# Redesigning a nanobody against a DUF3297 family protein

The starting design is a 120-residue nanobody (VHH) aimed at a DUF3297 family protein from Limnohabitans. It has no well-defined position on the target, so its contacts are unknown. All structures and binding effects here are computed, not measured, and may be mistaken.

Target: MTDTTRPELPDHLSIDPRSPHFVAAIFEHDIGIRFNGKERADVEEYCISEGWIKVPAGKTVDRKGNPLMLKLKGKVEAFYK

Starting nanobody: EVQLVESGGGLVQPGGSLRLSCAASGFTSSIYNYAWFRQAPGKEREFVAESRYGRSITYGASVVGRFTMSRDDSKNTVYLQMNSLRAEDTAVYYCAAGSLFSPRGSYAYWGQGTLVTVSS

Backbone model:
Amino acid sequence: MTDTTRPELPDHLSIDPRSPHFVAAIFEHDIGIRFNGKERADVEEYCISEGWIKVPAGKTVDRKGNPLMLKLKGKVEAFYK
Amino acid sequence: EVQLVESGGGLVQPGGSLRLSCAASGFTSSIYNYAWFRQAPGKEREFVAESRYGRSITYGASVVGRFTMSRDDSKNTVYLQMNSLRAEDTAVYYCAAGSLFSPRGSYAYWGQGTLVTVSS
């Protein structure tokens, strides 16, 4: 039987505590993100229904000097480990 | 760009102590998962310690009770206090980091490593 204390994984989730899509209780558990069939370690936001993930753009920064995010379109799976 | 920079490695006698630091920069969030790994010459990379958001710190069996990991999320910095050092602790120590979604063992960001030598 599955433990019912784990929250259901949302369609849209972000690791940024300032985001309206941040849900602290979910991150008390181990979570995996698979993008186009491969697990990734650099995902910072996902949306399953819209089919994208956000990852840092490496060395690229915006006009304020903040790291830029790349939005990658594809099949997104989220799961508890 | 995301960068991890380790410091604090060096030469120490058996039974001695060292404190390693890992400073992270370029993250888009103030909260990440961190780990320490080590690799001795001719051996596979070995798990040392991991700090994941909302969980107790996990240690490798070979270091539990001797090493203590801590983190300061306000500075994106993690530490490894290494006590009661032994010759077999000689290795390059790596800091690793990933988003809160990163799976164990698949961290996206790695430092260049800092050498710890325990002389016998």

Numbering runs sequentially along each chain, without an antibody scheme. Each step alters the baseline, the best design so far.

## Step 1: F101A

The binder's Phe101, in CDR3, shrinks to alanine. Following F101A, the nanobody is predicted to bind more weakly. Its placement stays uncertain, though the loss may reflect the removal of useful hydrophobic surface.

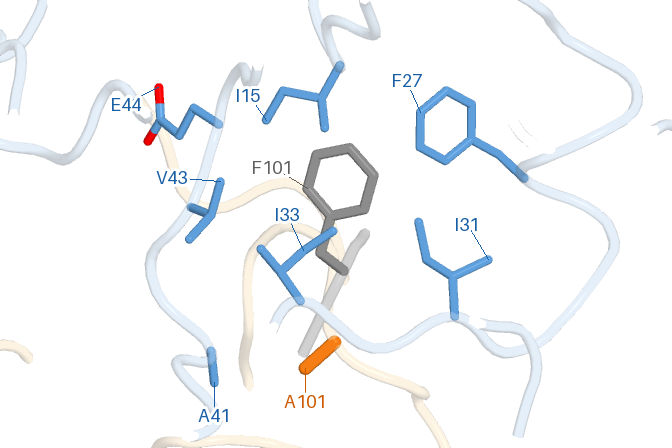
F101A near target Ile15, Phe27 and Val43, with the old side chain gray, the new one orange and target residues blue. The close-ups each come from a single predicted structure, whose polar contacts are dashed; the discussion ignores those that don't recur across predictions.

## Step 2: R55Y

In CDR2, positively charged Arg55 becomes a neutral, aromatic tyrosine. Next to the baseline, this variant is expected to bind about equally well. Neither version settles on the target, and arginine stays.

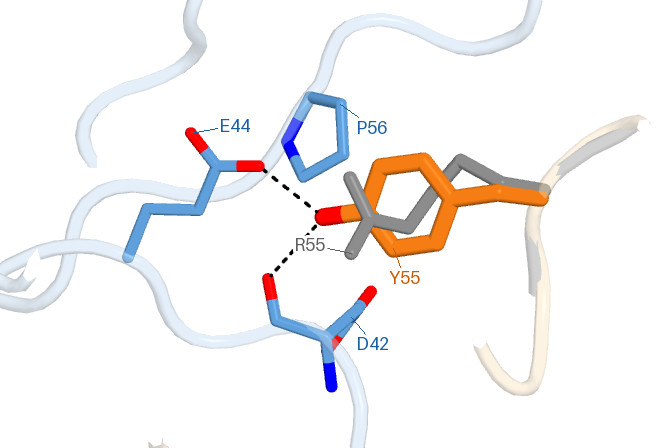
R55Y near target Asp42, Glu44 and Pro56, with the old binder laid onto the new pose.

## Step 3: F101H and Y109S

CDR3 receives a more polar ring at 101 and a small serine in place of Tyr109. According to the prediction, the pair makes the binder worse at holding the target. No reliable contacts emerge, and either replacement could be responsible.

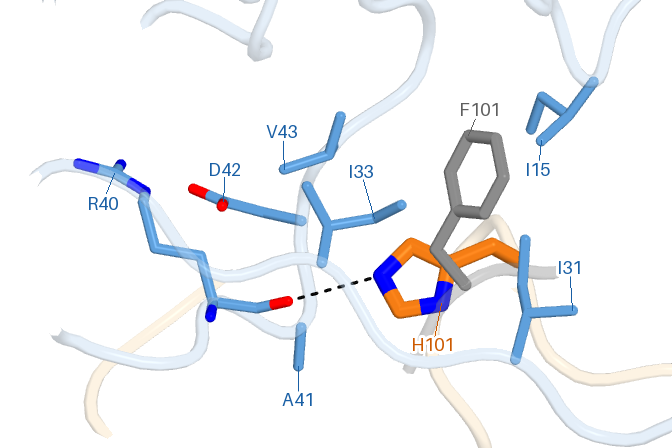
F101H beside target Ile15, Ile31, Ile33 and Val43.

## Step 4: S29A and L100Y

Ser29 in CDR1 loses its hydroxyl, while Leu100 in CDR3 becomes a bulkier tyrosine. The modelled effect is to reduce binding. With the position still unresolved, the two effects cannot be separated.

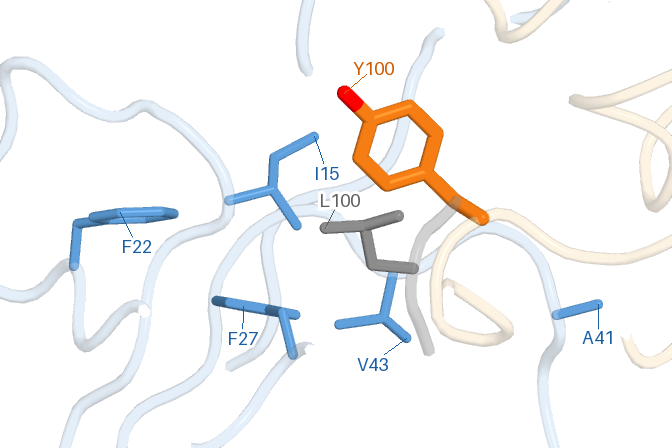
L100Y beside target Ile15, Phe22 and Phe27.

## Step 5: Y32L

Leucine replaces Tyr32 in CDR1, removing both ring and hydroxyl. Incorporating Y32L is expected to lower affinity. Either feature might matter, but there are no dependable contacts to say which.

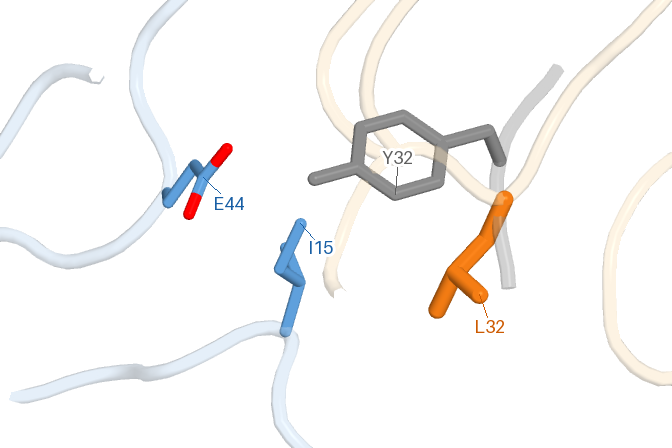
Y32L near target Ile15 and Glu44.

## Step 6: P103F and Y109K

In CDR3, rigid Pro103 becomes phenylalanine and Tyr109 becomes lysine. For this binder, the combination hinders predicted binding. The structure remains too uncertain to explain why. Both unfavorable pairs that alter Tyr109 also carry another replacement, so its role is open.

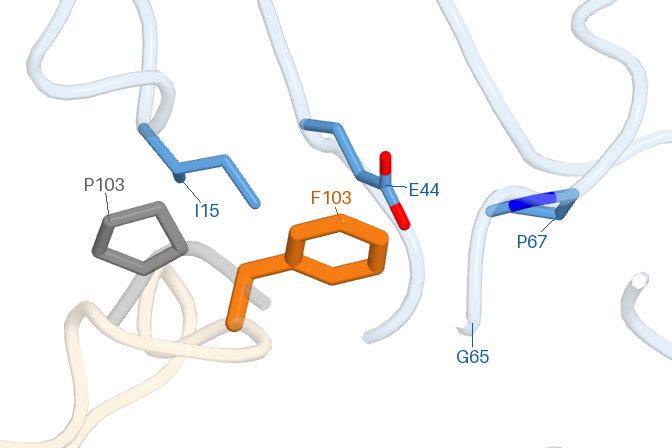
P103F near target Ile15, Glu44 and Pro67, with the old binder laid onto the new pose.

## Step 7: S30R

Small Ser30 in CDR1 becomes a long, charged arginine. After S30R, computed binding is weaker. The nanobody still lacks a settled position, leaving the cause unclear.

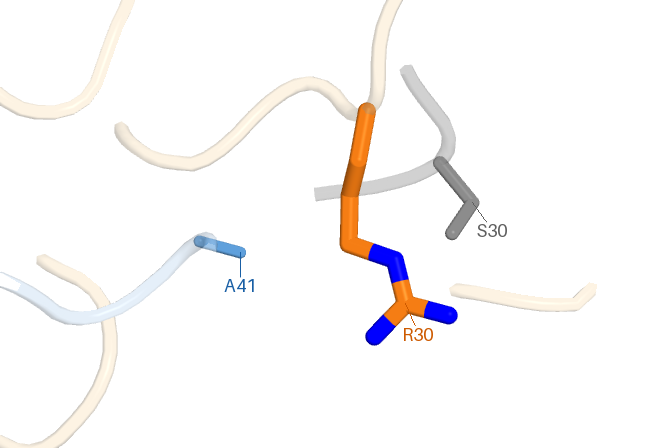
S30R near target Ala41, with the old binder laid onto the new pose.

## Step 8: R52G

Glycine removes the entire side chain of Arg52 in CDR2. Compared with the baseline, the variant is predicted to bind about as well. This arginine seems dispensable in the unsettled design, but with no gain from removing it, it remains.

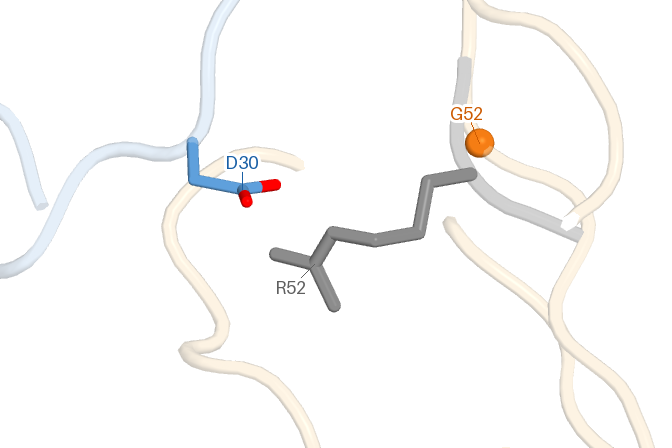
R52G near target Asp30.

## Step 9: Y107N

Tyr107 in CDR3 becomes a smaller, polar asparagine. The prediction has Y107N weakening the binder's hold. No trustworthy interface is available to explain this.

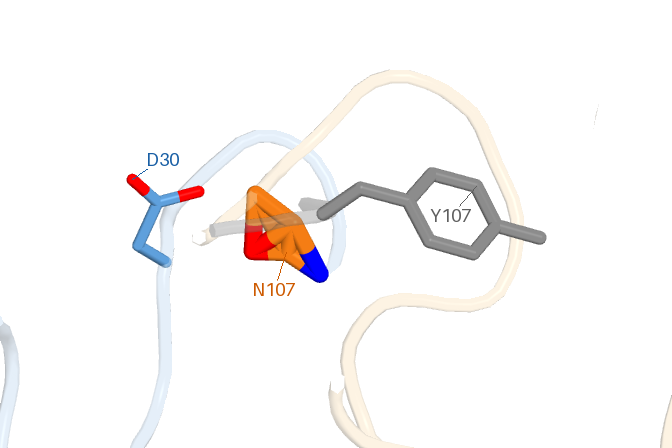
Y107N near target Asp30, with the old binder laid onto the new pose.

## Step 10: Y53H

Tyr53 in CDR2 trades its ring for histidine's smaller one. This does essentially nothing to modelled binding, and placement stays uncertain. The baseline is still the starting design.

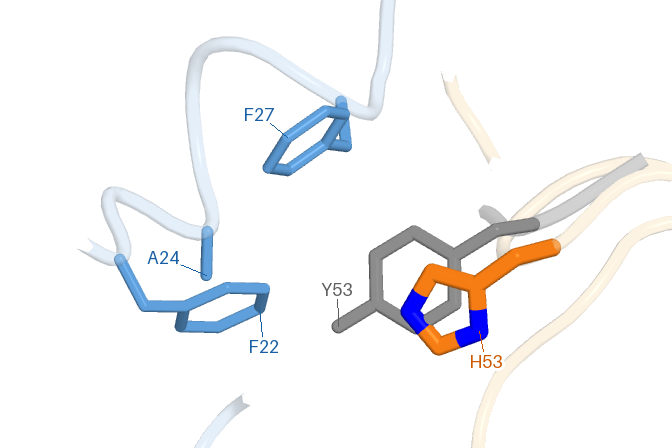
Y53H beside target Phe22, Ala24 and Phe27.

## Step 11: I31L

The binder's Ile31, in CDR1, becomes leucine, equal in size but branched farther from the backbone. Incorporating I31L is predicted to boost affinity, and it enters the baseline.

The nanobody now takes a definite position, with Leu31 resting against the target's loop residues Ile15, Asp16 and Pro17. Leucine's shape may suit that surface, although there are no reliable isoleucine contacts for comparison.

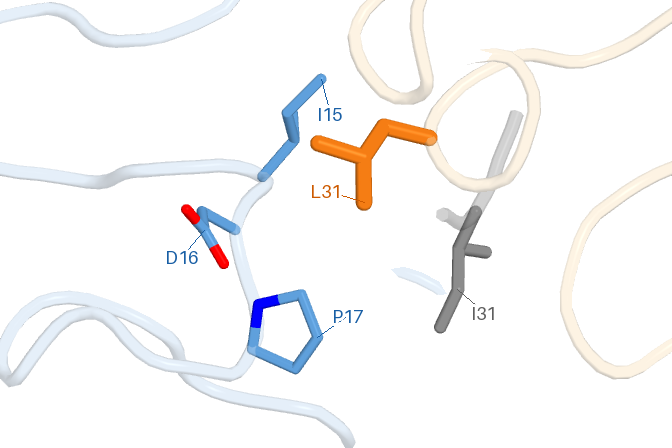
I31L beside target Ile15, Asp16 and Pro17.

## Step 12: S99E

Glutamate replaces Ser99 in CDR3. The serine lies against target Asp42 and hydrogen-bonds to the backbone of target Val43, while its own backbone bonds to that of target Ala41.

For this binder, S99E severely hinders predicted binding, and the defined pose disappears. Glutamate is probably too long for such a close approach, and its charge may repel Asp42.

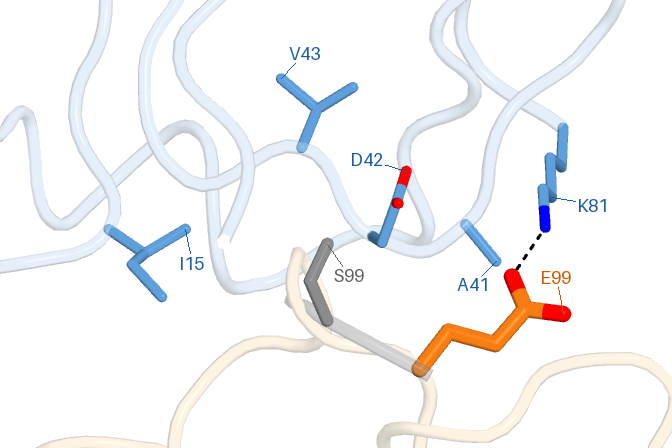
S99E beside target Ala41, Asp42 and Val43.

## Step 13: A108D

Ala108 in CDR3, which touches target Ala41 and Asp42, becomes aspartate. Following A108D, the nanobody is expected to bind more weakly, and its placement becomes uncertain. A plausible cause is again a larger, negative side chain beside Asp42.

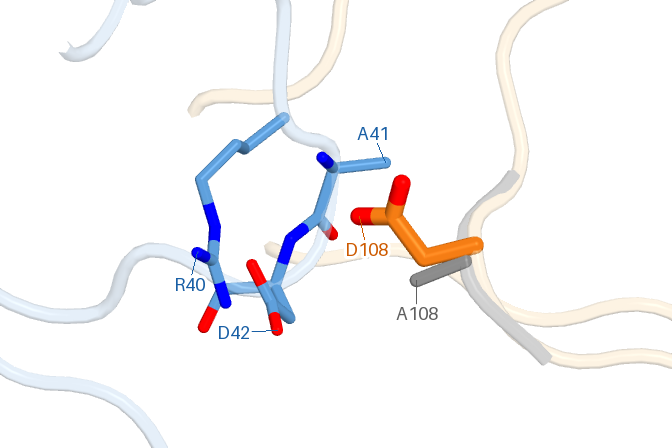
A108D near target Arg40, Ala41 and Asp42, with the variant laid onto the earlier design's pose.

## Step 14: Y32R

Arginine replaces the binder's Tyr32, which leans on target Glu44 and hydrogen-bonds to it. Next to the baseline, this variant is predicted to bind far worse, and no clear pose survives.

Opposite charge alone evidently does not suffice. Since leucine also fares poorly here, the site may favor a flat aromatic ring that can donate a hydrogen bond.

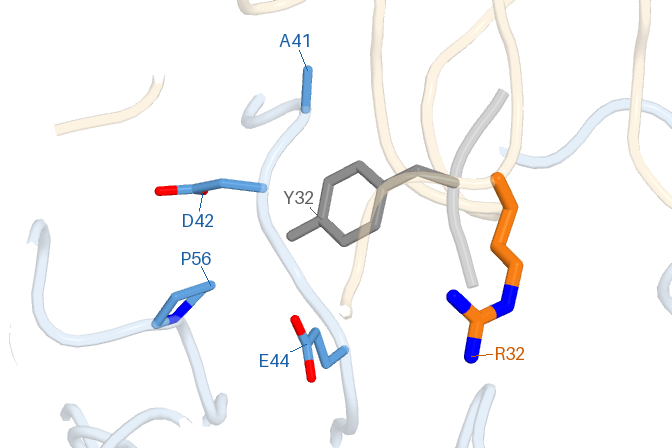
Y32R beside target Asp42, Glu44 and Pro56.

## Step 15: F101L

The binder's Phe101 becomes leucine. In the baseline, its ring contacts target Leu13, Ser14, Ile15, Phe27, Ile33 and the stretch from Val43 to Tyr46. According to the prediction, F101L makes the binder far better at holding the target, and it is carried forward.

Leu101 nestles among target Ile15, Phe27, Ile31, Ile33, Val43 and Tyr46, a more uniformly hydrophobic set. The gain comes even though the binder's Arg55 loses its packing and backbone hydrogen bond with target His29. Leucine probably fits this pocket more comfortably than a rigid ring, whereas alanine would underfill it and histidine would be too polar.

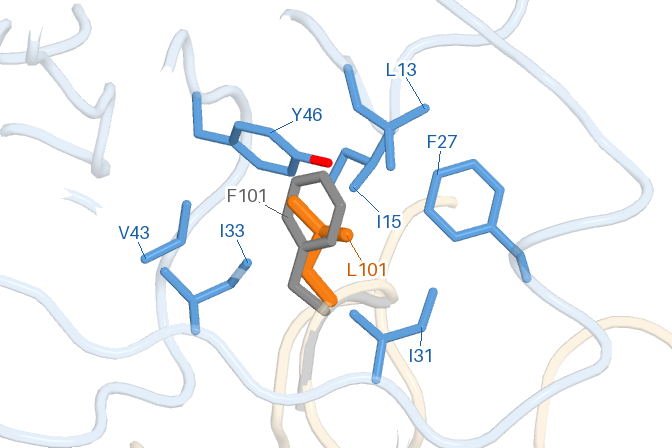
F101L among target Ile15, Phe27, Ile31, Ile33, Val43 and Tyr46.

## Step 16: Y53N

The binder's Tyr53, resting on Phe27 in a target helix, becomes asparagine. Computed binding is essentially unchanged, so tyrosine stays.

Asn53 only grazes Phe27, while the binder's Pro103 gains contact with target Gly32. Together with the neutral histidine result, this suggests that the tyrosine contributes little.

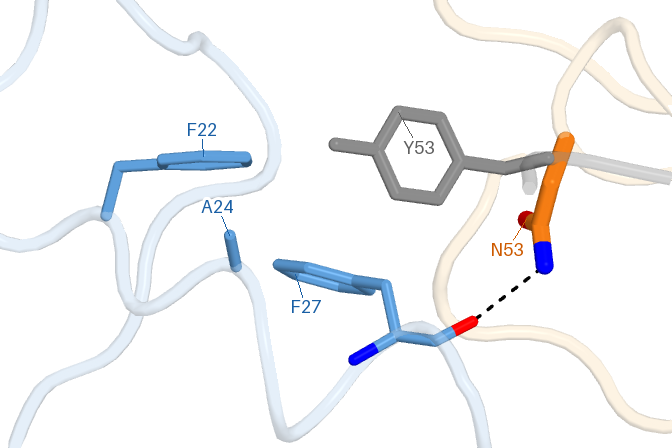
Y53N beside target Phe22, Ala24 and Phe27.

## Step 17: L31I and Y32W

In CDR1, Leu31 returns to isoleucine and Tyr32 grows to tryptophan. Beforehand, the leucine contacts target Ile15, Asp16 and Pro17, and the tyrosine packs and hydrogen-bonds with target Glu44. Incorporating both is expected to raise affinity, and they form the new baseline.

The binder's Ile31 touches only Pro17, but Trp32 keeps a hydrogen bond to Glu44 and spreads across Ile15, Asp42, Glu44 and Pro56. Nearby, the binder's Thr28 gains a hydrogen bond to Glu44 and contact with target Met69, and its Ser29 bonds to the Ile15 backbone. The binder's Pro103 loses contact with target Ile31. The broader ring and additional bonds could explain the gain, but neither replacement is tested alone on this baseline.

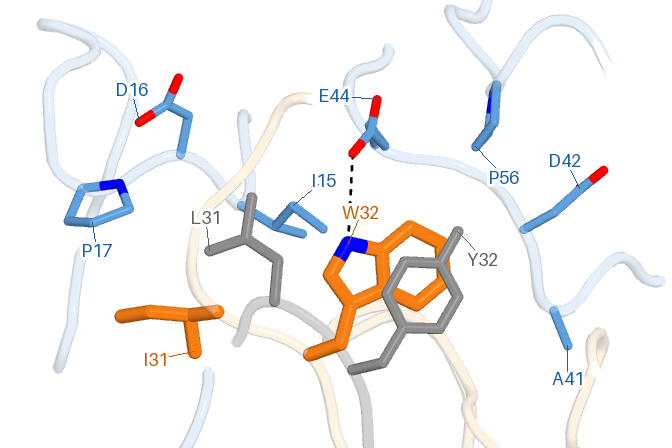
L31I and Y32W beside target Ile15, Pro17, Asp42, Glu44 and Pro56.

## Step 18: F27T and R55E

The binder's Phe27, in CDR1, becomes threonine, and its Arg55 becomes glutamate. The phenylalanine only brushes target Glu44, Pro56 and Pro67. The arginine lies against target Glu28 and forms a salt bridge with target Asp30.

Together, these replacements greatly hinder predicted binding, and the pose is no longer defined. Glutamate may be repelled by those two acids, which would fit the earlier tolerance of neutral tyrosine. Losing Phe27 could also disturb CDR1, so the cause is not isolated.

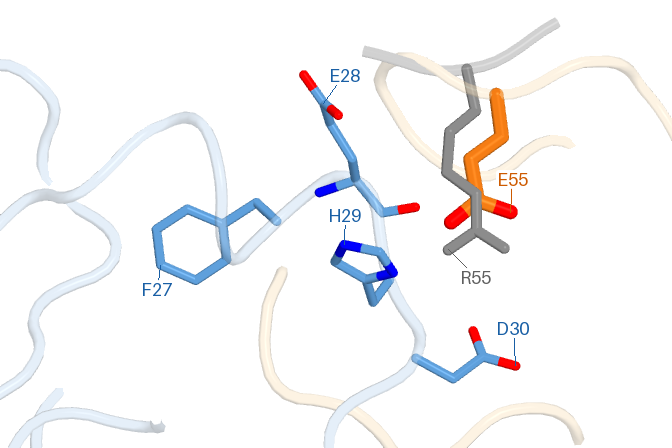
R55E beside target Glu28, His29 and Asp30.

## The final design and what the target wants

The best design comes from step 17. It differs from the start only by Y32W and F101L, has a confidently modelled interface, and is predicted to bind far better.

Final nanobody: EVQLVESGGGLVQPGGSLRLSCAASGFTSSIWNYAWFRQAPGKEREFVAESRYGRSITYGASVVGRFTMSRDDSKNTVYLQMNSLRAEDTAVYYCAAGSLLSPRGSYAYWGQGTLVTVSS

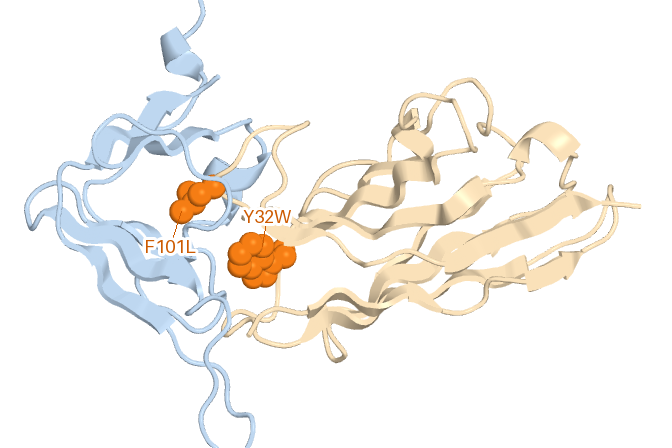
The final complex, with the target pale blue, the binder pale orange and side chains that differ from the start shown as orange spheres.

The predictions favor a medium-sized aliphatic side chain at binder position 101, in the hydrophobic pocket around target Ile15, Phe27, Ile33 and Val43, with the binder's Leu100 packing alongside. At position 32 they favor an aromatic hydrogen-bond donor facing target Glu44, which the binder's Thr28 and Ser29 also engage. The preference between leucine and isoleucine at 31 remains open in the final setting.

Small, uncharged residues are favored at binder positions 99 and 108, close to target Ala41 and Asp42. The binder's Arg52 and Arg55 form salt bridges with target Asp30, although each could be replaced without predicted cost before the pose settled. Position 53 appears tolerant.

The predictions argue against alanine at 101, leucine or arginine at 32, and acidic side chains facing the target's own acids at 99, 108 and probably 55.